Researcher: This nanobody covers a patch of an archaeal adenylate kinase where helices, loops and a strand meet.

The target sequence is MKVIIGGIPGVGKTTVLDELVKEGFRVENYGDAMLKEAISRDYAKNRDELRKLPVEKQKEIQKVAADKLAQISDVIIDTHFSINTKGGYLPGLPVKVLEAINPDLFISIEADPLEIFERRKNDPRRNRDKDSLERIRAHLDANRSYGITYSAMTGSPFLVVMNENGKVKEASAKIISVIRPNDGGEQ

The starting binder is QVQLQESGGGLVAAGGSLRLSCAASGNIFGIVRMGWYRQAPGKERELVASINLLSSTKYADSVKGRFTISRDNAKNTVYLAMASLKPEDTAVYYCAAWHMVVRRGAELIVPNVIYWGQGTQVTVSS

Structure prediction before any mutation:
């Protein structure tokens, strides 16, 4: 079973994914998979160099990473449904990536926009100019729109999971219940 | 409403081949995946193969390398080519279609509505 999990910055995706790892799920970050392939080919040493590669090499690495992830029978793929740029939102999962991975389920982790705003405001790595409530709502809406689009293209379900403050275990339990609906009976 | 019409079932000797067809009609614009399930007597219905709008396929392990699913978009039809048939493949084969339904309410919901054909019998003699 291949599951893709996304969420915009500030939803607490990493915390939810950490709980899934503790429960024995294999979690693979798409960006880390791309970096691993770029390093093995001497194309880049870090993510900054990876982002600066010529477009054709970036496409090659993206494809190779997707093909490698596709070979894993049971995996949760941590990635972005959308990429926020100055020119608008771009798809985080191009058609060729969706074809290669052939996912069974899409999950978007979300949180209340006010909670996201407060989390981002307290993050020492971020400035205020991108953190208005209206921009957060727009990014959540864009992320859902891409999730629905990926679901329509693949015929695989799209599920929104709310990650409320202090309720990370409830969010992870919801995901587990969808991926492992039961364990069956005795040994 | 979606209507699914299967054809191509029958009796075949072990090692033989069959080709199933499933034509979809009605409100087909919401169909995002089509496929085949089978149910042998006394067993649960199991997924055999499916194909999505990107032509990405999934197969049950028991049929990999022997069965091939394909889609003719112009005819809204999917096919299941079954080769190297075994007695264990004996079952009723059901066409299935996943329809895109956006549920309104507290949660955004996407396709898990499945339409079923009436089924076609495949019998593989030893």
């Amino acid at each position: 079973m291949k599951v893709i999990i996304g969420g915009i910055p500030g939803v607490g995706k990493t915390t939810v994914l950490d709980e899934l790892v503790k429960e024995g799920f294999r979690v693979e970050n798409y960006g880390d998979a791309m970096l691993k392939e770029a390093i093995s080919r001497d194309y880049a040493k870090n993510r900054d160099e990876l982002r600066k590669l010529p477009v054709e090499k970036q496409k090659e690495i993206q494809k190779v990473a997707a093909d490698k992830l596709a070979q894993i029978s049971d995996v949760i793929i941590d990635t972005h449904f959308s990429i926020n740029t100055k020119g608008g939102y771009l798809p985080g999962l191009p058609v060729k990536v969706l074809e290669a991975i052939n996912p069974d389920l899409f999950i978007s982790i979300e949180a209340d926009p006010l909670e996201i705003f407060e989390r981002r405001k307290n993050d020492p790595r971020r400035n205020r100019d991108k953190d208005s409530l209206e921009r957060i709502r727009a990014h959540l809406d864009a992320n859902r729109s891409y999730g629905i689009t990926y679901s329509a293209m693949t015929g695989s379900p799209f599920l929104v999971v709310m990650n409320e403050n202090g309720k990370v275990k409830e969010a992870s339990a919801k995901i587990i219940s969808v991926i492992r609906p039961n364990d069956g009976g005795e040994q | 409403q979606v209507q699914l019409q299967e054809s191509g079932g029958g009796l075949v000797a072990a090692g033989g081949s069959l080709r199933l067809s499933c034509a979809a009609s009605g409100n087909i614009f919401g169909i995002v995946r089509m496929g085949w399930y089978r149910q042998a007597p006394g067993k649960e219905r199991e997924l055999v193969a499916s194909i999505n709008l990107l032509s990405s396929t999934k197969y049950a392990d028991s049929v990999k390398g022997r069965f091939t699913i394909s889609r003719d978009n112009a005819k809204n039809t999917v096919y299941l080519a079954m080769a190297s048939l075994k007695p264990e493949d004996t079952a009723v084969y059901y066409c299935a279609a996943w329809h895109m339904v956006v549920r309104r309410g507290a949660e955004l919901i996407v396709p898990n509505v499945i339409y079923w054909g009436q089924g076609t019998q495949v019998t593989v003699s030893s």

How do they fit together?

Modeller: The binder's CDR1 and CDR2 loops surround the end of a target helix at A152 to G155. CDR2 also reaches target L98 to D104, while CDR3 lies by target I148 and F158. Numbering is sequential along each chain and follows no antibody scheme. Every structure and effect on binding here comes from computation, not experiment.

Researcher: Binder K58 forms a salt bridge with target D104 and a hydrogen bond to the backbone of target N102. Is K58N a stronger or weaker binder than the start?

Modeller: Far weaker, by prediction. The design has no reliable pose. Asparagine is shorter and uncharged, so losing the salt bridge is a likely cause. K58 stays.

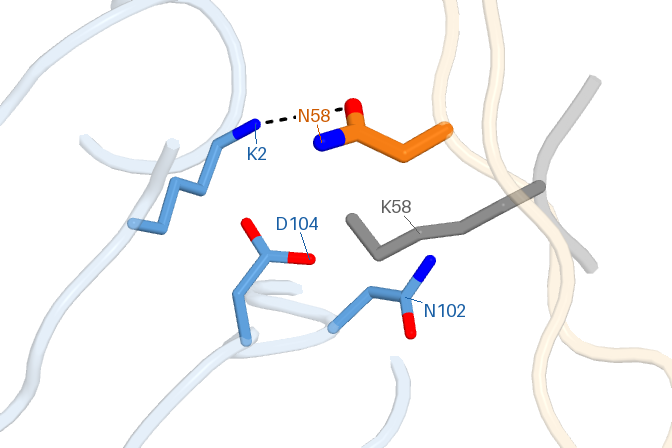
K58N is shown near target K2, N102 and D104, with the old side chain gray, the new one orange and target residues blue. These views use one predicted model apiece and draw its polar contacts as dashes; only those that persist from model to model count as bonds in the text.

Researcher: Binder F29, in CDR1, has no lasting contact with the target. Does F29S impair binding?

Modeller: No, it improves predicted binding. Serine makes no consistent contact either, so the contacts don't explain the gain. This design becomes the parent sequence, the one that new mutations are made on and compared with.

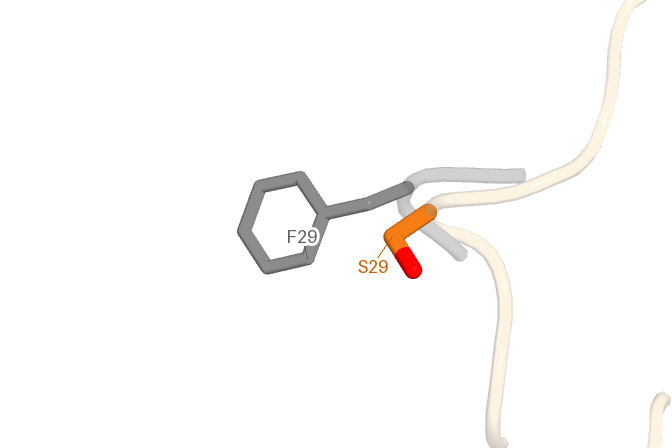
F29S is shown with no target residue close enough to draw.

Researcher: Binder N52, in CDR2, rests against target T154 and hydrogen-bonds to its backbone. Does N52S undermine what the parent sequence does well?

Modeller: Yes, it is predicted to undermine binding badly, and no convincing pose emerges. Serine can form hydrogen bonds but may be too short to make this one.

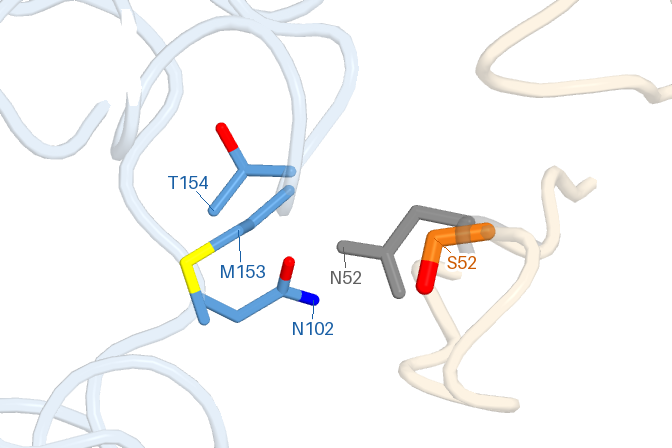
N52S is laid onto the parent's pose beside target N102, M153 and T154.

Researcher: Binder K58 pairs with target D104, close to target K2 and N102, and binder E107 in CDR3 pairs with target K174. How would you describe the impact of K58E with E107Q?

Modeller: Strongly negative, the predictions suggest, with no dependable placement of the binder. Glutamate would face the like charge of target D104, and glutamine cannot keep the other salt bridge. K58N makes position 58 a suspect, but this design cannot apportion the blame.

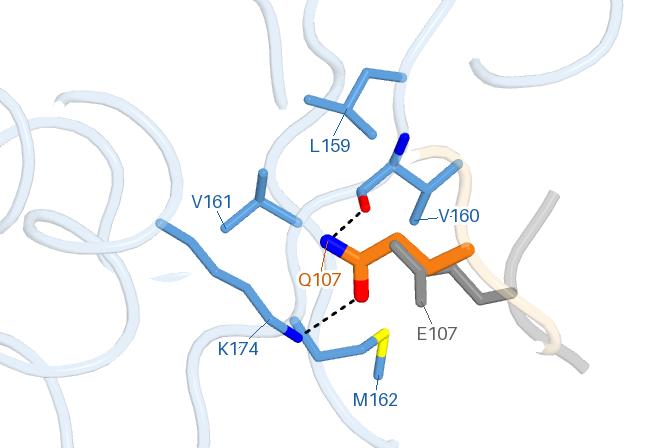
E107Q is shown with target L159, V160, M162 and K174.

Researcher: Binder R33, in CDR1, hydrogen-bonds to the backbone of target G155, while binder A106, in CDR3, has no regular partner. How is binding affected by R33K with A106P?

Modeller: Positively, in the model, and both mutations join the parent sequence. K33 keeps the bond and also nestles against target G155, while P106 grazes target R144. Binder N52 gains a hydrogen bond to target N102, and binder M100 and V102 settle against target I148. Lysine may fit the helix end better and proline may stiffen CDR3, but neither can be credited alone.

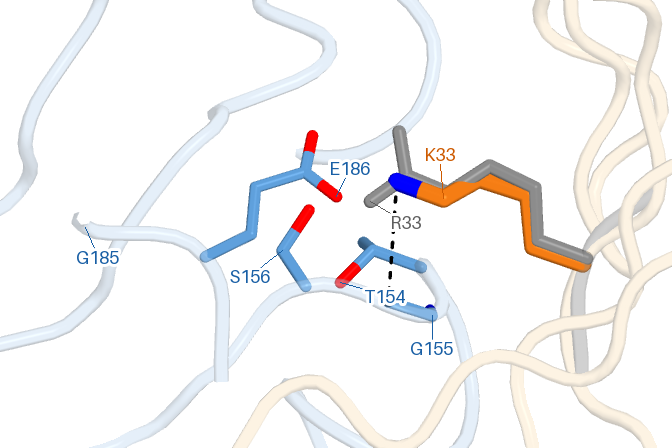
R33K is shown with target T154, G155 and S156.

Researcher: Binder V110, in CDR3, lies against target S151 and F158 and shares a backbone hydrogen bond with the latter. I only have budget for mutations that improve binding. Does V110T qualify?

Modeller: It doesn't; predicted binding is about flat. Threonine keeps those contacts, touches target I148, and adds hydrogen bonds to target S151 and the F158 backbone. These may only repay the cost of taking its hydroxyl out of water. V110 stays.

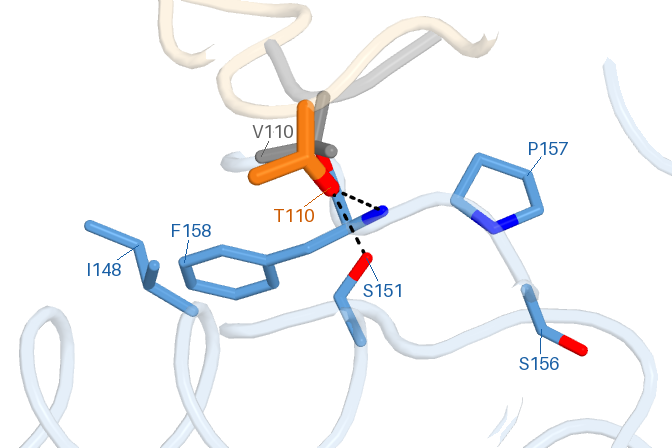
V110T is shown with target I148, S151 and F158.

Researcher: Binder L53, in CDR2, brushes target A152 and M153, much as binder P106 brushes target R144. Is L53G with P106G stronger or weaker than the parent sequence?

Modeller: Much weaker, as modelled. G53 gains a backbone hydrogen bond with target M153, but G106 holds no contact. Binder N52 loses its bond to target N102, and binder M100 leaves target I148. Glycines may loosen both loops, making the bound shape costlier to adopt.

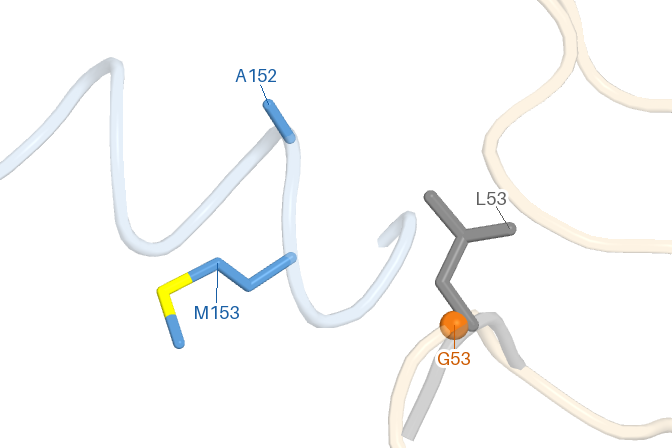
L53G is shown with target A152 and M153.

Researcher: Binder L54, in CDR2, sits among target L98, E99 and M153, and binder V110 bonds backbone to backbone with target F158. Does L54N with V110P impair binding?

Modeller: Yes, predicted binding is severely impaired, and the pose is uncertain. Asparagine puts a polar group on a largely greasy patch, and proline has no backbone NH to donate to a strand. Either or both could be responsible.

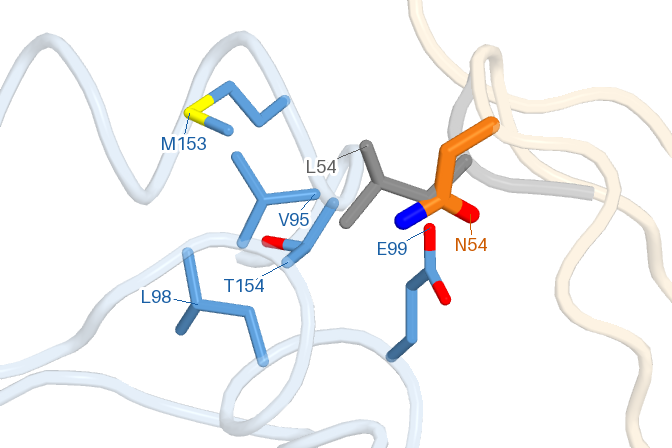
L54N is laid onto the parent's pose beside target L98, E99 and M153.

Researcher: L54F alone keeps a hydrophobic side chain where the binder's leucine meets target L98, E99 and M153. Does it undermine the parent sequence?

Modeller: Yes, computed binding falls sharply. Of those partners, phenylalanine retains only M153. The site probably needs leucine's size and branched shape as well as its greasiness.

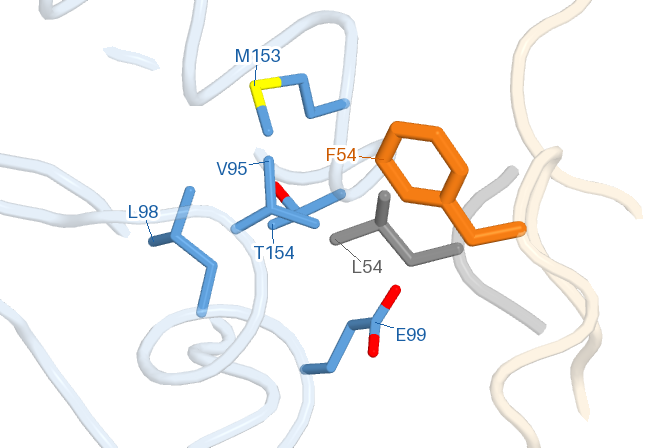
L54F is shown with target V95, L98, E99 and M153.

Researcher: Back at binder V110, against target S151 and F158, how would you describe the impact of V110L?

Modeller: Negative, going by the prediction. Leucine keeps the packing and backbone bond with target F158 but trades target S151 for I148. Since threonine is tolerated, a compact side chain branched near the backbone seems to suit this spot.

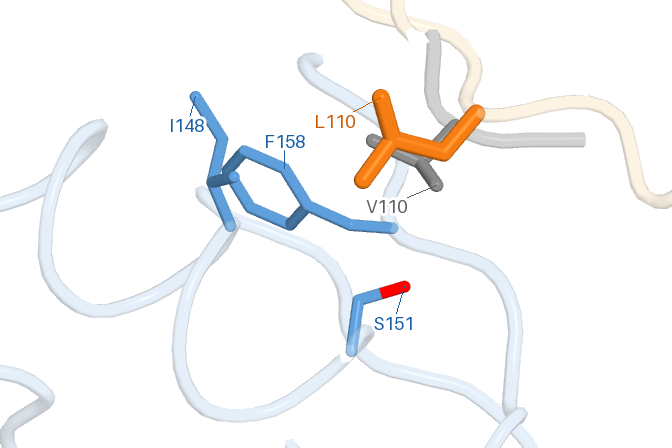
V110L is shown with target I148, S151 and F158.

Researcher: Binder L108, in CDR3, contacts target R144, I148, F158 and V160, and its backbone bonds to that of V160. How is binding affected by L108R?

Modeller: Very negatively, in the model. Arginine only skims target F158 and L159. Binder M100 and V102 leave target I148, and binder V110 picks up target P157 but loses its backbone bond to target F158. A positive charge on this hydrophobic patch, next to target R144, probably unseats the loop.

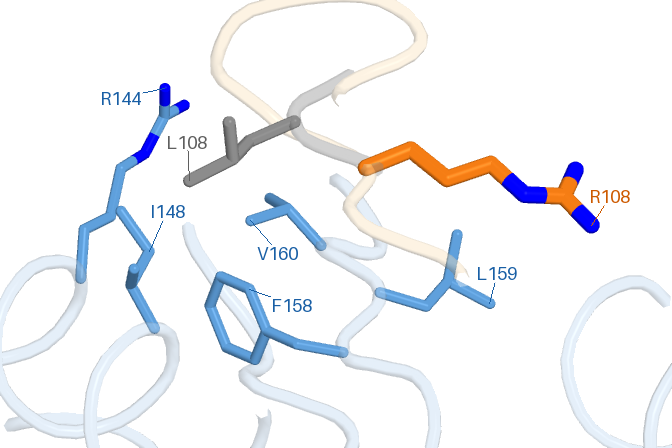
L108R is shown with target R144, I148, F158, L159 and V160.

Researcher: Binder K33 touches target G155 and hydrogen-bonds to its backbone. Does K33P qualify for my budget?

Modeller: It doesn't; expected binding drops steeply. Proline still touches target G155 but makes no hydrogen bond, and binder N52 loses its bond to target N102. The exposed backbone at this helix end likely needs a donor, which proline lacks.

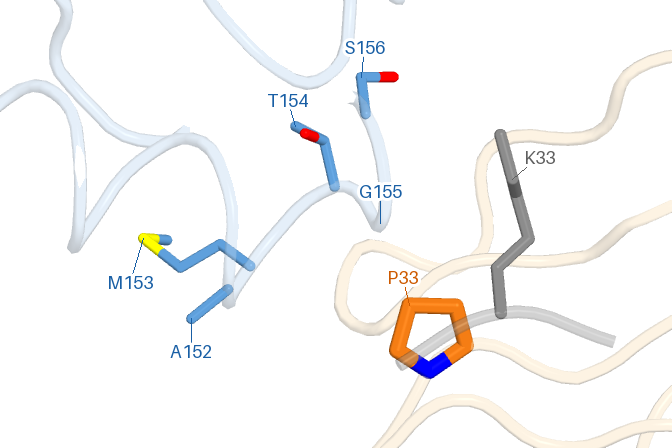
K33P is shown with target A152 through S156.

Researcher: Binder P106 just reaches target R144, and binder E107 has its salt bridge to target K174. Is P106S with E107L a stronger or weaker binder?

Modeller: Weaker, by prediction, and the pose shifts. S106 has no stable partner, while L107 leans on target R144 and V160 and makes a backbone bond with the latter. Binder V110 and P111 gain target P157, but V110 lets go of target F158, and binder V102 of target I148. The new packing apparently fails to repay those losses and the salt bridge, though each mutation's share is unknown.

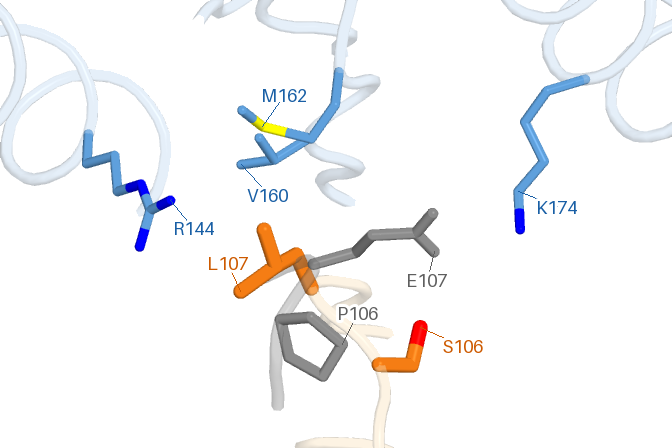
E107L and P106S are shown with target R144, V160, M162 and K174.

Researcher: Returning to binder K33 and its hydrogen bond to target G155, does K33L impair binding?

Modeller: Yes, modelled binding is heavily impaired. Leucine, like proline, touches target G155 without bonding to it. Because leucine lacks proline's backbone constraints, the missing charged donor, which lysine and arginine both supply, is the likelier common cause.

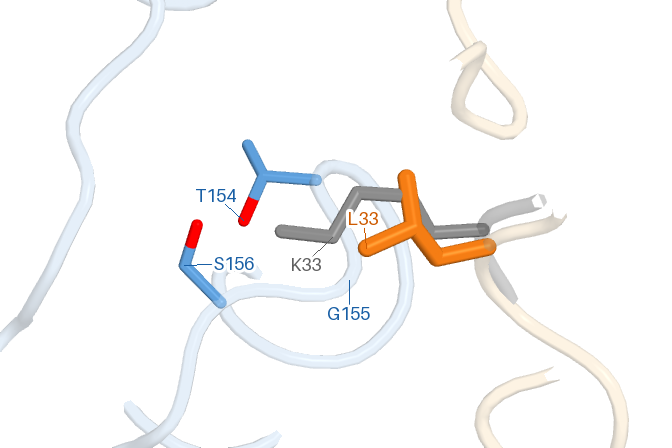
K33L is shown with target T154, G155 and S156.

Researcher: Binder S56, in CDR2, hydrogen-bonds to the backbone of target E99 and rests on target N102. Does S56Y undermine what the parent sequence does well?

Modeller: Yes, the predicted loss is large. Tyrosine bonds to the backbone of target V95 and covers target L98 and E99. Meanwhile binder L54 loses target L98, and binder K33 and N52 lose their bonds to target G155 and N102. The bulky ring probably crowds its neighbours out of position.

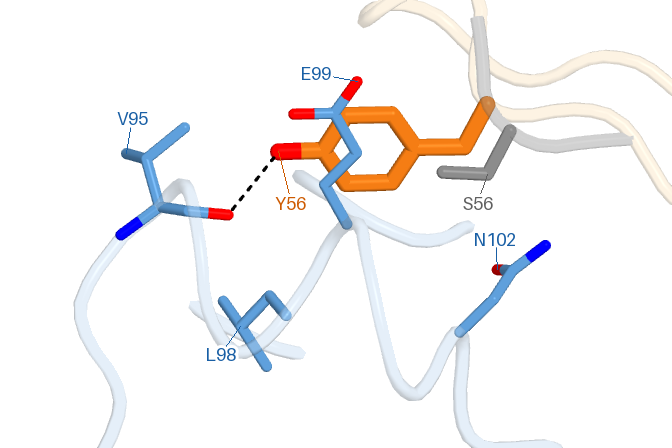
S56Y is shown with target V95, L98, E99 and N102.

Researcher: Binder H99, in CDR3, makes no persistent contact with the target. How would you describe the impact of H99Y?

Modeller: Positive, by prediction, so it joins the parent sequence. Tyrosine has no steady target partner either. It might support the shape of CDR3, but its contacts offer no explanation.

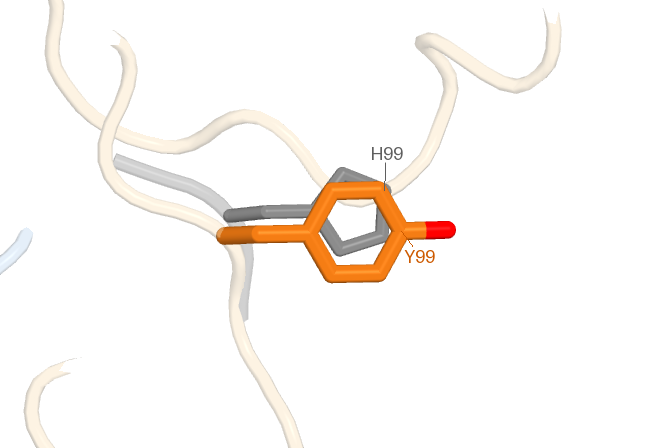
H99Y is shown with no target residue close enough to draw.

Researcher: Binder N52 now hydrogen-bonds to target N102 and the backbone of target T154. How is binding affected by N52D?

Modeller: Very negatively, as computed, with no trustworthy pose. Aspartate has nearly the same shape but replaces the amide's donor with a negative charge. Together with N52S, this suggests that both reach and hydrogen-bond donation matter, so N52 stays.

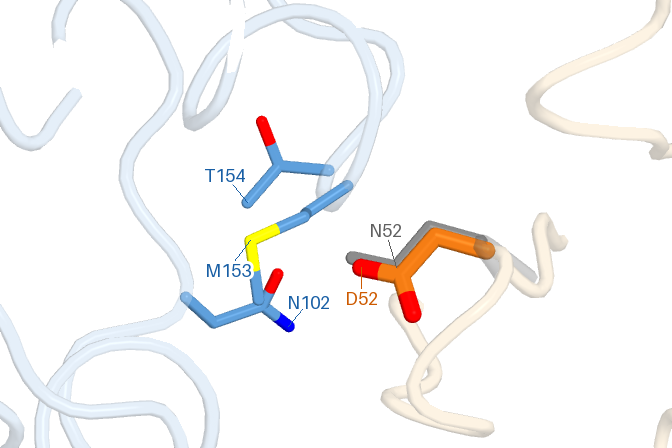
N52D is shown with target N102, M153 and T154.

Researcher: Which design is best overall?

Modeller: The one carrying F29S, R33K, H99Y and A106P. It has a confidently modelled interface and is predicted to bind far better than the start.

Its sequence is QVQLQESGGGLVAAGGSLRLSCAASGNISGIVKMGWYRQAPGKERELVASINLLSSTKYADSVKGRFTISRDNAKNTVYLAMASLKPEDTAVYYCAAWYMVVRRGPELIVPNVIYWGQGTQVTVSS

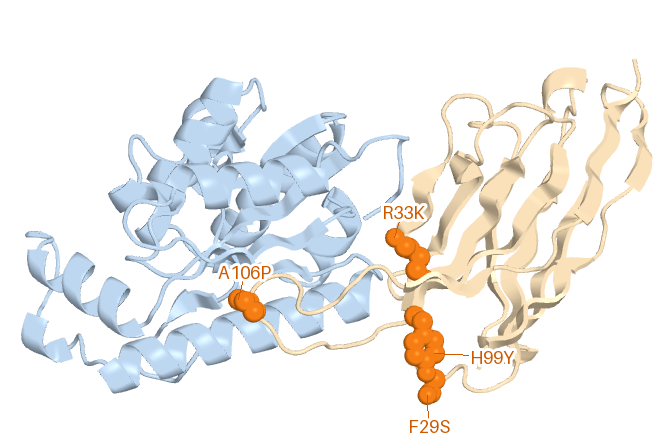
The whole final complex shows the target in pale blue and the binder in pale orange, with side chains that differ from the start as orange spheres.

Researcher: What does this target want from a binder?

Modeller: The predictions favor hydrogen-bond donors at the helix end, with binder K33 serving target G155 and binder N52 serving target T154 and N102. Nearby, they favor binder K58 opposite target D104, a small serine at binder position 56, and binder L54 against target L98, E99 and M153.

In CDR3, they favor backbone pairing with the target strand, surrounded by hydrophobic packing. In the final model, binder E107 pairs with target V160, and binder I109 and V110 with target F158. Binder L108 now rests on target L159, while binder M100, V102, I109 and V110 cover target I148. Threonine is tolerated at binder position 110, with no predicted gain.

On the binder, the predictions argue against removing the donors at 33 and 52, shortening 52, losing the positive charge at 58 or adding one at 108. They also disfavor extra bulk at 54, 56 and 110, and glycines together at 53 and 106. New contacts tend not to help predicted binding when they displace the ones already holding the loops in place.